Engineer: The binder covers a largely helical surface of the anti-sigma F factor antagonist from Bacillota, where a hydrophobic patch is bordered by polar and charged side chains.

The target sequence is: MDIATQIVGDILIVKLIGELDMHSVPGFRDKIIKVMDNNLLKHLVLNLKEVRFIDSSGLGAILGRYRYLNKKGGRVLLVGLKPQVAKIFKMAGILKIMKVYDSEKLAVQELDEGGLKNA

The starting design, a 76-residue minibinder, is: MDELRRLLKKLIEILAQYEGKVQKSFIQQLKREIKGNKDDIEDALYFAAFLIDNNGIPISEELRRDVRRMLEIIED

The two are predicted to dock like this:
Amino acid sequence: MDIATQIVGDILIVKLIGELDMHSVPGFRDKIIKVMDNNLLKHLVLNLKEVRFIDSSGLGAILGRYRYLNKKGGRVLLVGLKPQVAKIFKMAGILKIMKVYDSEKLAVQELDEGGLKNA
Amino acid sequence: MDELRRLLKKLIEILAQYEGKVQKSFIQQLKREIKGNKDDIEDALYFAAFLIDNNGIPISEELRRDVRRMLEIIED
């Protein structure tokens, strides 16, 4: 699995390519923790457009980040879900607590507009 | 570690009793992950706890408190 990261303000954008499962989750977890710890980042945007499969280990890793960030007032936004991944997220109940956006730009815009109200 | 694994095992046993609310494949994957390392079990605990809450599955107040404390420790 390939992982790309980008920082925009206090937002970490993570693009995943491949499968998020028990074999790839350690790399995903380590990358996010290192980047967020080294920077004062509040929000996470997960681009899943190129993710073909997620198992319960991947769901748990995402939920762990959601719970952690939400506790500190941060948000986790999703970008793009292939049909089979969307079904897994829906069956697990993830879409009840995380919104899906069509692009990273739209997700970032949502966070920036929300941030203007926190003054 | 022993407490983390103990809590996950309890949640998995409870989830297994609610077939029709919880996908069997999720339960089978959790059973596989409990045999993994600390990080695997931590991720599994997040997912198991989420499944409990999202599906309104009853657990004792003691177990709920113990899981909450464990997740707070992990988050430190």

How do the two fit together?

Analyst: All the structures and binding changes here are computed, and none is confirmed by measurement. The binder's third helix lays Asp39, Asp43, Tyr46, Phe47 and Phe50 across the target. Its second helix approaches the target's Ser56 and Met91, and its fourth lies by the target's Arg67 and Lys71.

Engineer: If we make D43Y and Y46W in the binder's third helix, do we lose affinity?

Analyst: Yes, predicted affinity falls sharply. Asp43 forms a salt bridge with the target's Arg29 and lies against Gly60 and Ala61, while Tyr46 covers the target's Gly64 and Arg67. The candidate has no reliable bound structure. Lost charge or added bulk could be responsible, but the two substitutions cannot be separated. The starting design stays.

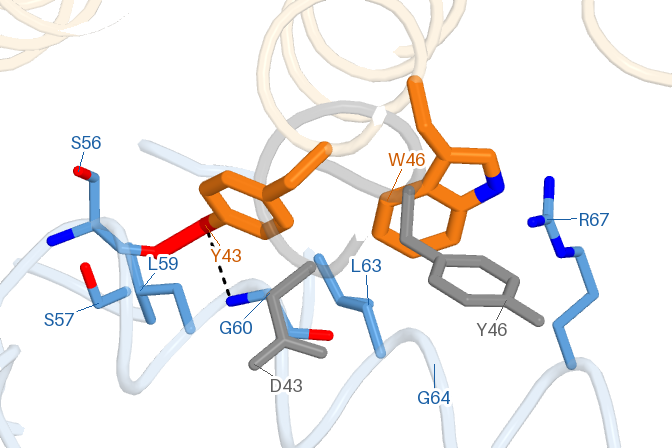
D43Y and Y46W near the target's Gly60, Gly64 and Arg67, with old side chains gray, new ones orange and target residues blue. In every panel, a dashed line is a polar contact in that particular model; the text goes by what most predictions agree on, which may be fewer bonds.

Engineer: Could D76S, at the binder's C-terminus, cost it some of its grip?

Analyst: No, the predicted grip tightens. Neither aspartate nor serine makes lasting contact with the target. Elsewhere, the binder's Glu33 gains packing against the target's Ser56 and loses a hydrogen bond to Ser57, which does not clearly explain the gain. This candidate becomes the best design so far.

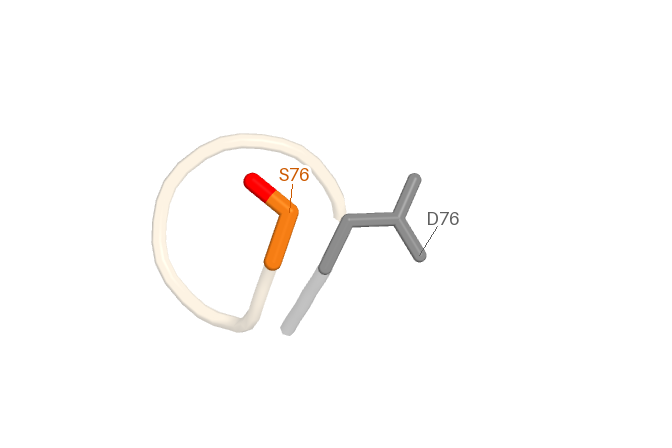
D76S, with no target residue close enough to be drawn.

Engineer: Is the interaction likely to be reinforced by F47Y?

Analyst: No, it is likely to be badly undermined. Phe47, in the third helix, rests against the target's Ser56, Leu59 and Ala92. With tyrosine, no dependable complex emerges. The added hydroxyl may lack room or a hydrogen-bond partner in this mostly nonpolar spot. Phe47 stays.

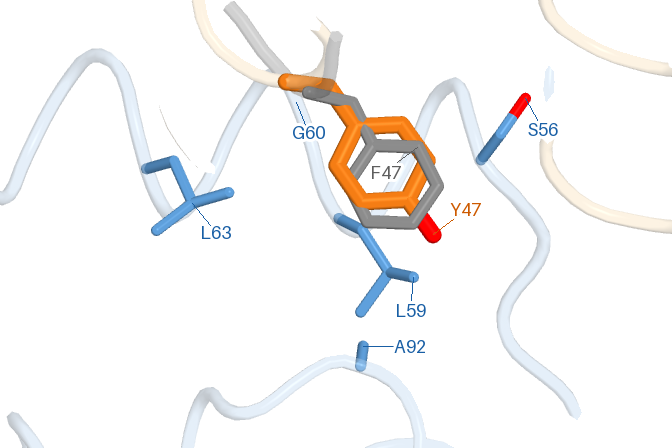
F47Y beside the target's Ser56, Leu59 and Ala92.

Engineer: If we make F50Y, one turn along, do we lose affinity?

Analyst: Yes, predicted affinity drops steeply. Phe50 nestles among the target's Leu63, Gly93, Ile94 and Ile97, and the tyrosine candidate cannot be placed on the target with confidence. That hydrophobic pocket probably suits a plain ring better than one with a polar tip, so Phe50 remains.

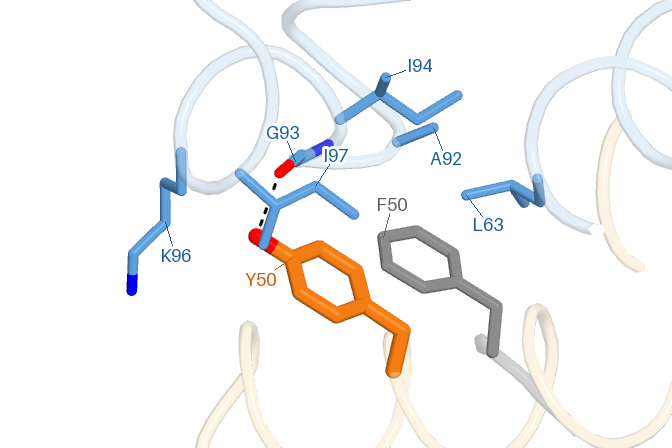
F50Y among the target's Leu63, Gly93, Ile94 and Ile97.

Engineer: Could F47G cost the binder some of its grip?

Analyst: Yes, the modelled grip loosens greatly, again without a trustworthy bound structure. Glycine removes the ring that meets the target's Ser56, Leu59 and Ala92. That probably leaves a gap, and glycine also tends to destabilize helices. The candidate is set aside.

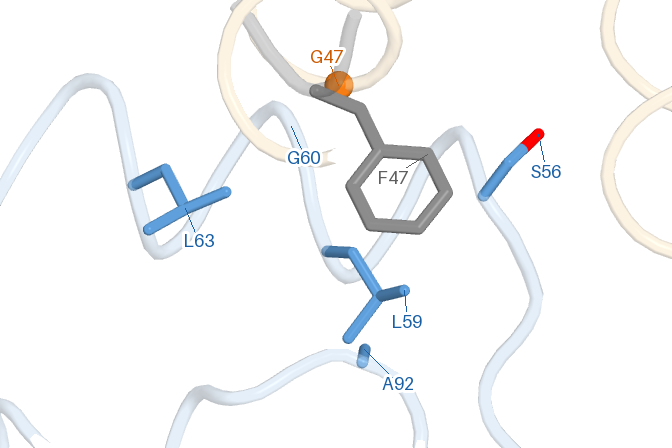
F47G near the target's Ser56, Leu59 and Ala92.

Engineer: Are E33Q and N55Y together likely to reinforce the interaction?

Analyst: Yes, it is likely to be greatly reinforced. Glu33, in the second helix, holds a negative charge close to the target's Asp55. Glutamine removes that charge and hydrogen-bonds to the target's Ser56 and Ser57. In the third helix, Asn55 has no persistent contact, whereas Tyr55 hydrogen-bonds to the backbone of the target's Met91.

The binder's Leu51 also gains packing against the target's Ala92, and its Asn54 gains hydrogen bonds to the Ala92 backbone and Lys96. Less repulsion and added bonds may both help, though neither substitution is isolated. Both carry forward with D76S in the best design so far.

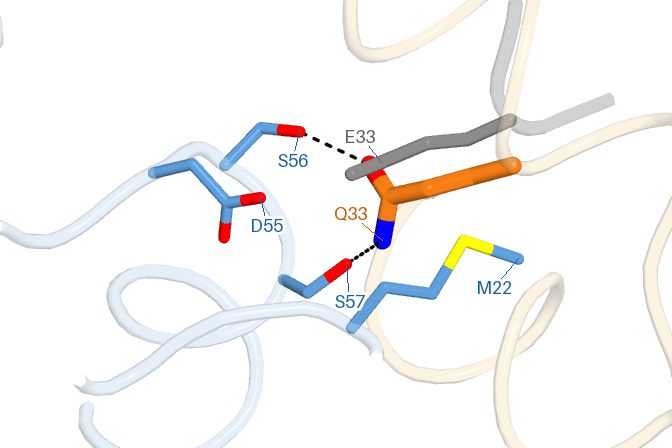
E33Q beside the target's Asp55, Ser56 and Ser57.

Engineer: If we make F26I and D40F, do we lose affinity?

Analyst: Yes, predicted affinity falls a long way. Phe26, in the second helix, covers the target's Ile88, Met91 and Ala92, while isoleucine keeps no regular contact. Position 40, in the third helix, touches the target's Met22 with either side chain. The binder's Gln33 also loses its bond to the target's Ser57. The uncovered hydrophobic patch is a plausible cause, but D40F may contribute. Neither is kept.

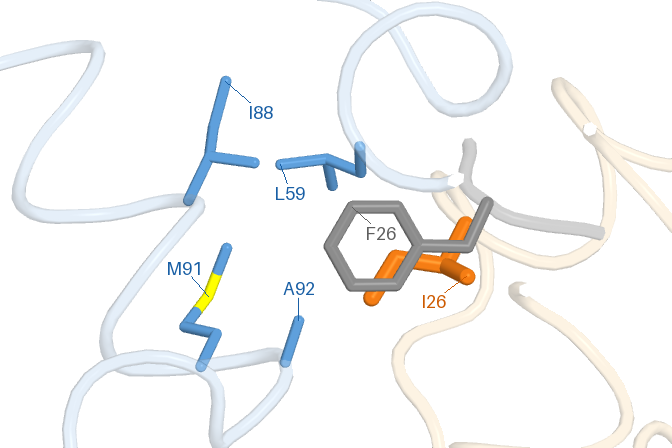
F26I near the target's Ile88, Met91 and Ala92.

Engineer: Could L30K and L71M cost the binder some of its grip?

Analyst: Yes, the predicted grip loosens considerably. Leu30, in the second helix, only grazes the target's Ser56. Lysine hydrogen-bonds to it, but the binder's Gln33 loses its bonds to both Ser56 and Ser57. In the fourth helix, Met71 lies against the target's Arg67 as Leu71 does. Lysine may disrupt the serine contacts, although this pair cannot establish that. Both leucines stay.

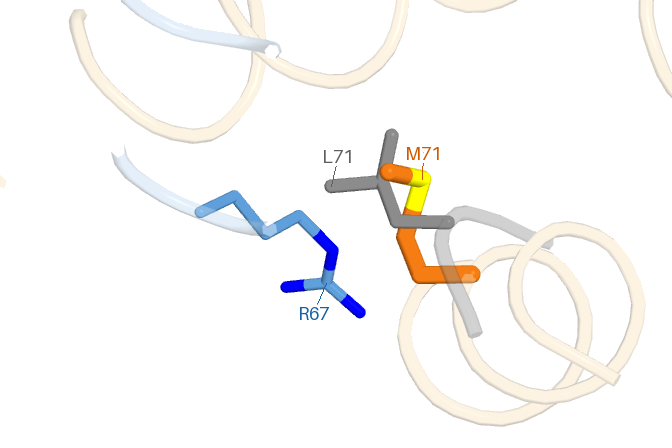
L71M beside the target's Arg67.

Engineer: Is the interaction likely to be reinforced by F26L?

Analyst: No, it is likely to be much weaker. Leucine retains the target's Met91 and Ala92 but loses Ile88, and new packing between the binder's Phe47 and the target's Leu63 does not compensate. A smaller hydrophobic side chain apparently cannot span the patch. Phe26 stays.

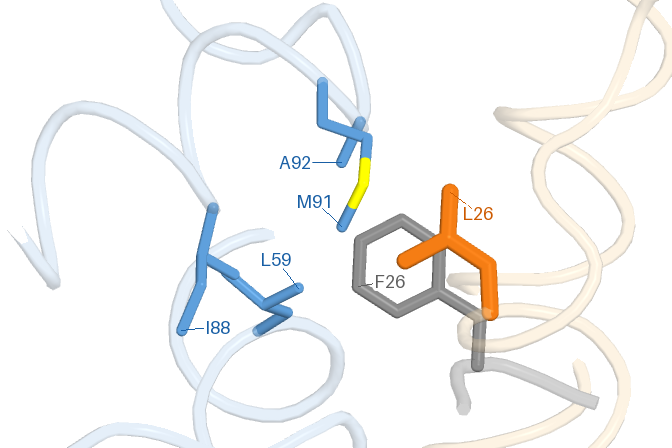
F26L against the target's Ile88, Met91 and Ala92.

Engineer: If we make F26Y, do we lose affinity?

Analyst: Yes, the computed loss is large. Tyrosine hydrogen-bonds to the backbone of the target's Ile88 and Ala92, but of phenylalanine's three packing partners it keeps only Ala92. The binder's Leu51 also loses contact with that alanine. The new bonds seem a poor exchange for nonpolar coverage, and the candidate is dropped.

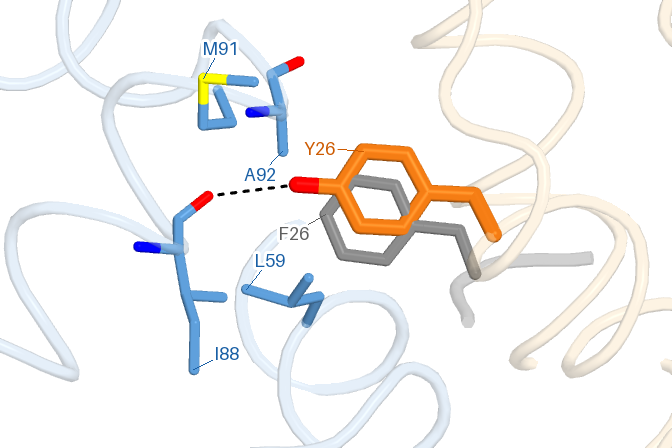
F26Y beside the target's Ile88, Met91 and Ala92.

Engineer: Could Q33R and E75Q cost the binder some of its grip?

Analyst: Yes, the modelled grip is far looser. Arg33 keeps glutamine's hydrogen bonds to the target's Ser56 and Ser57 and adds a salt bridge with Asp55, but no longer packs against the serines. In the fourth helix, Glu75 forms salt bridges with the target's Arg67 and Lys71. Gln75 gives up both, while bonding to the target's Gly64 backbone and touching Arg67 and Tyr68. Those lost charge pairs may outweigh the new one, though either substitution could be costly. Neither carries forward.

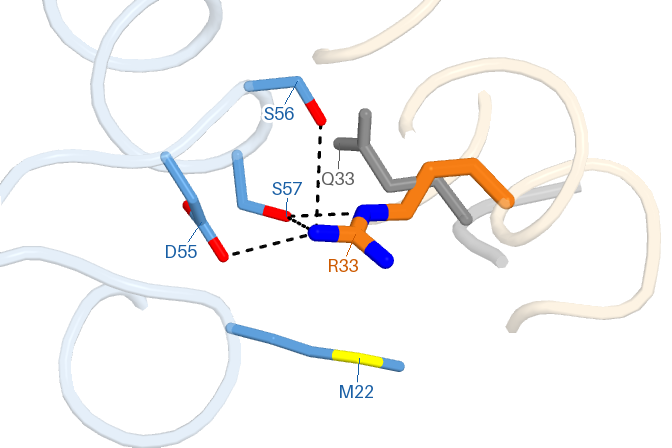
Q33R near the target's Asp55, Ser56 and Ser57.

Engineer: Is F50D likely to reinforce the interaction?

Analyst: No, it is likely undermined. Aspartate keeps contact with the target's Leu63 but leaves Gly93, Ile94 and Ile97. The binder's Tyr46 and Asn54 pick up contacts nearby. As with tyrosine, a polar group seems ill suited to this pocket, though the contacts do not explain why aspartate costs less. Phe50 is retained.

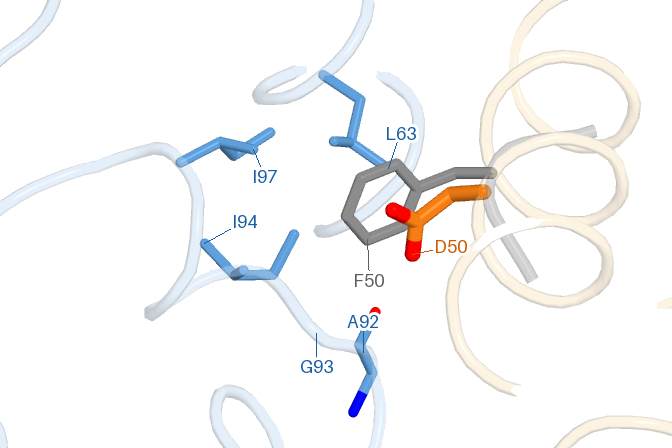
F50D near the target's Leu63, Ile94 and Ile97.

Engineer: If we make F26M, do we lose affinity?

Analyst: Yes, predicted affinity falls heavily. Methionine touches only the target's Ala92, giving up Ile88 and Met91. It is hydrophobic, but its narrow, flexible chain probably cannot replace the broad face of a ring. The best design so far is unchanged.

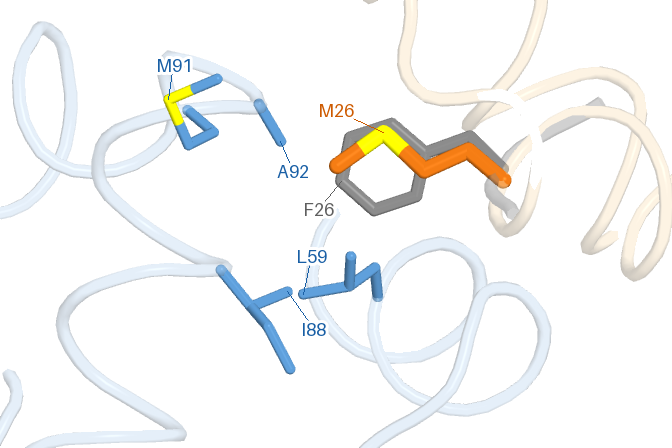
F26M near the target's Ile88, Met91 and Ala92.

Engineer: Could E75D cost the binder some of its grip?

Analyst: No, the predicted grip tightens. Aspartate preserves glutamate's salt bridges with the target's Arg67 and Lys71, and packs against Lys71 as well as Arg67. The shorter side chain may hold the same charge more snugly, with less flexibility to give up on binding. E75D joins the best design so far.

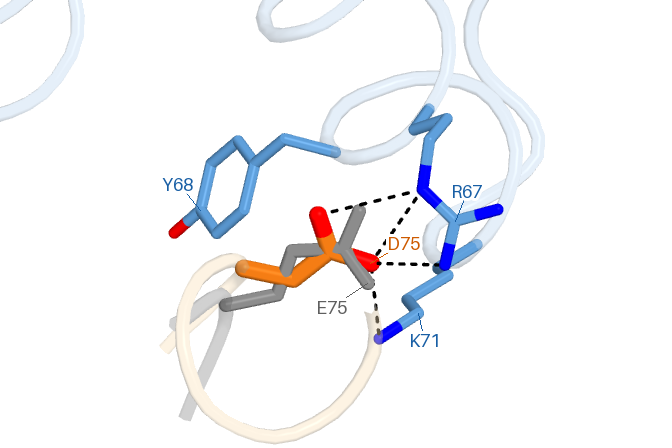
E75D beside the target's Arg67, Tyr68 and Lys71.

Engineer: Is the interaction likely to be reinforced by V22P and A44N?

Analyst: No, it is likely to be severely undermined. Neither Val22, in a loop, nor Ala44, in the third helix, has a stable target contact. Pro22 meets the target's Met91, and Asn44 brushes Ser56 and Gly60. Although new salt bridges appear elsewhere, the binder's Phe26 loses the target's Ala92 and its Gln33 loses Ser56. Either substitution might shift the fit, and both are discarded.

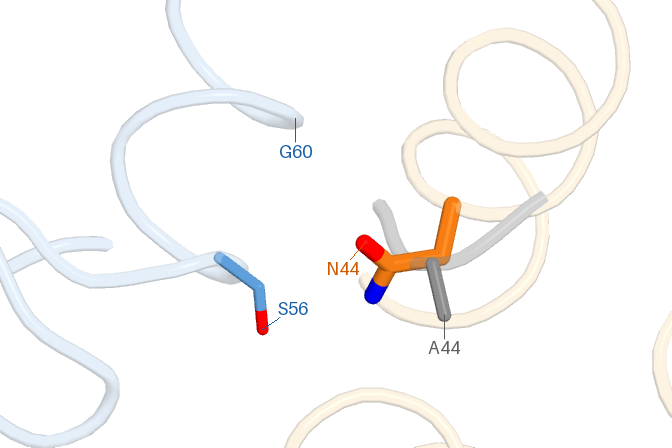
A44N near the target's Ser56 and Gly60.

Engineer: If we make F47L, do we lose affinity?

Analyst: No, predicted affinity is about the same. Leucine keeps the target's Ser56 and Leu59 but loses Ala92, while the binder's Phe26 gains contact with Leu59. Taken with tyrosine and glycine, this suggests that position 47 needs nonpolar bulk, which need not be aromatic. With no clear gain, Phe47 stays.

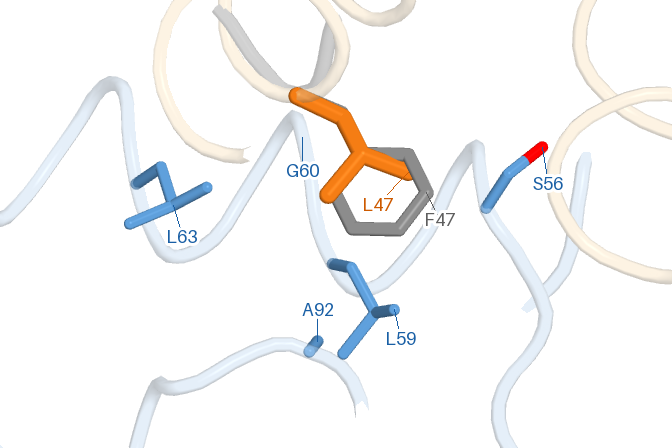
F47L against the target's Ser56, Leu59 and Ala92.

Engineer: Could E72D, in the fourth helix, cost the binder some of its grip?

Analyst: No, the modelled grip stays much as before. Glu72 scarcely reaches the target's Arg67 and Lys71, whereas Asp72 forms salt bridges with both. The binder's Asp75, however, loses its packing against Lys71. The two acids may be sharing partners for little net benefit, and Glu72 is kept.

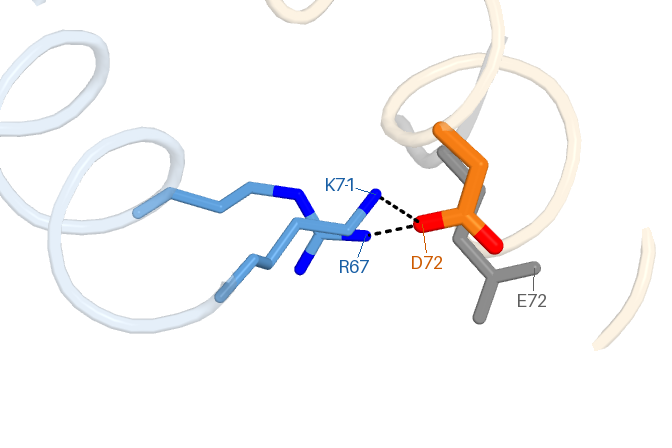
E72D beside the target's Arg67 and Lys71.

Engineer: With Asp75 now present, is F26Y likely to reinforce the interaction?

Analyst: No, it is likely undermined, though less severely than before. Tyrosine again packs only against the target's Ala92, this time without the backbone hydrogen bonds. The binder's Gln29 gains a bond to the target's Ser56, as it does in the earlier tyrosine candidate. Losing Ile88 and Met91 is common to both and probably accounts for the cost. Phe26 remains.

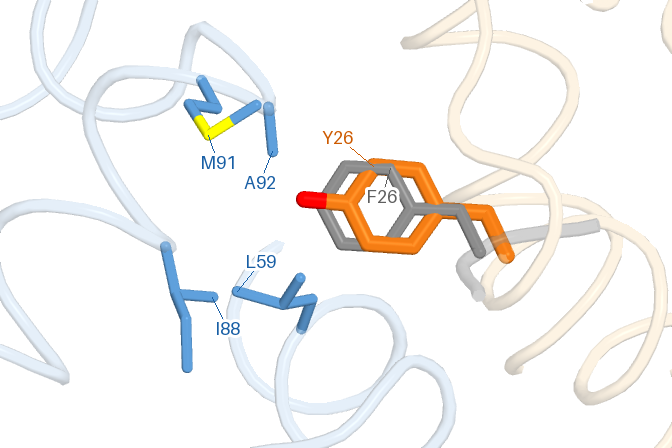
F26Y near the target's Ile88, Met91 and Ala92.

Engineer: If we make F26L and D39I, do we lose affinity?

Analyst: Yes, predicted affinity falls sharply. Leu26 leaves the target's Met91 and Ala92 and only skims Ile88. In the third helix, Ile39 still touches the target's Arg29 but cannot form the salt bridge that Asp39 does. F26L is already costly alone, so the share due to D39I is uncertain. Neither is adopted.

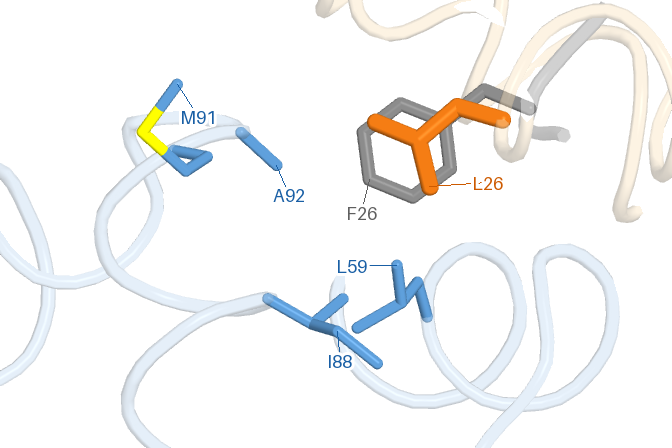
F26L near the target's Ile88, Met91 and Ala92.

Engineer: Which design comes out best overall?

Analyst: The one carrying E33Q, N55Y, E75D and D76S. It is predicted to bind far better than the starting design, and its interface is modelled with confidence.

Its sequence is: MDELRRLLKKLIEILAQYEGKVQKSFIQQLKRQIKGNKDDIEDALYFAAFLIDNYGIPISEELRRDVRRMLEIIDS

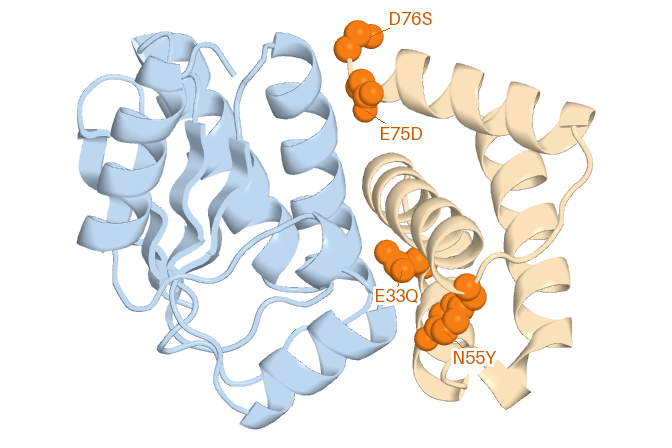
The whole final complex, with the target pale blue, the binder pale orange and the side chains that differ from the start as orange spheres.

Engineer: What does this target want from a binder?

Analyst: The predictions favor a hydrophobic center made of three binder side chains. Phe26 covers the target's Ile88, Met91 and Ala92, and no replacement tried matches it. Phe50 fills the pocket by the target's Leu63, Ile94 and Ile97. Position 47 takes phenylalanine or leucine against the target's Ser56 and Leu59.

Around that center, they favor neutral Gln33 at the target's Ser56 and Ser57 together with Tyr55 bonding to the Met91 backbone, and a short acid at position 75 facing the target's Arg67 and Lys71. Serine at 76 helps for no evident reason. The binder's Asp39 and Asp43 pair with the target's Arg29, and its Tyr46 covers Gly64 and Arg67. These three look worth keeping, though none is changed alone.

The predictions argue against polar groups at the three central positions, even tyrosine's hydroxyl, and against glycine at 47 or a smaller side chain at 26. They also give little reason to add a hydrogen bond or salt bridge at the expense of existing packing.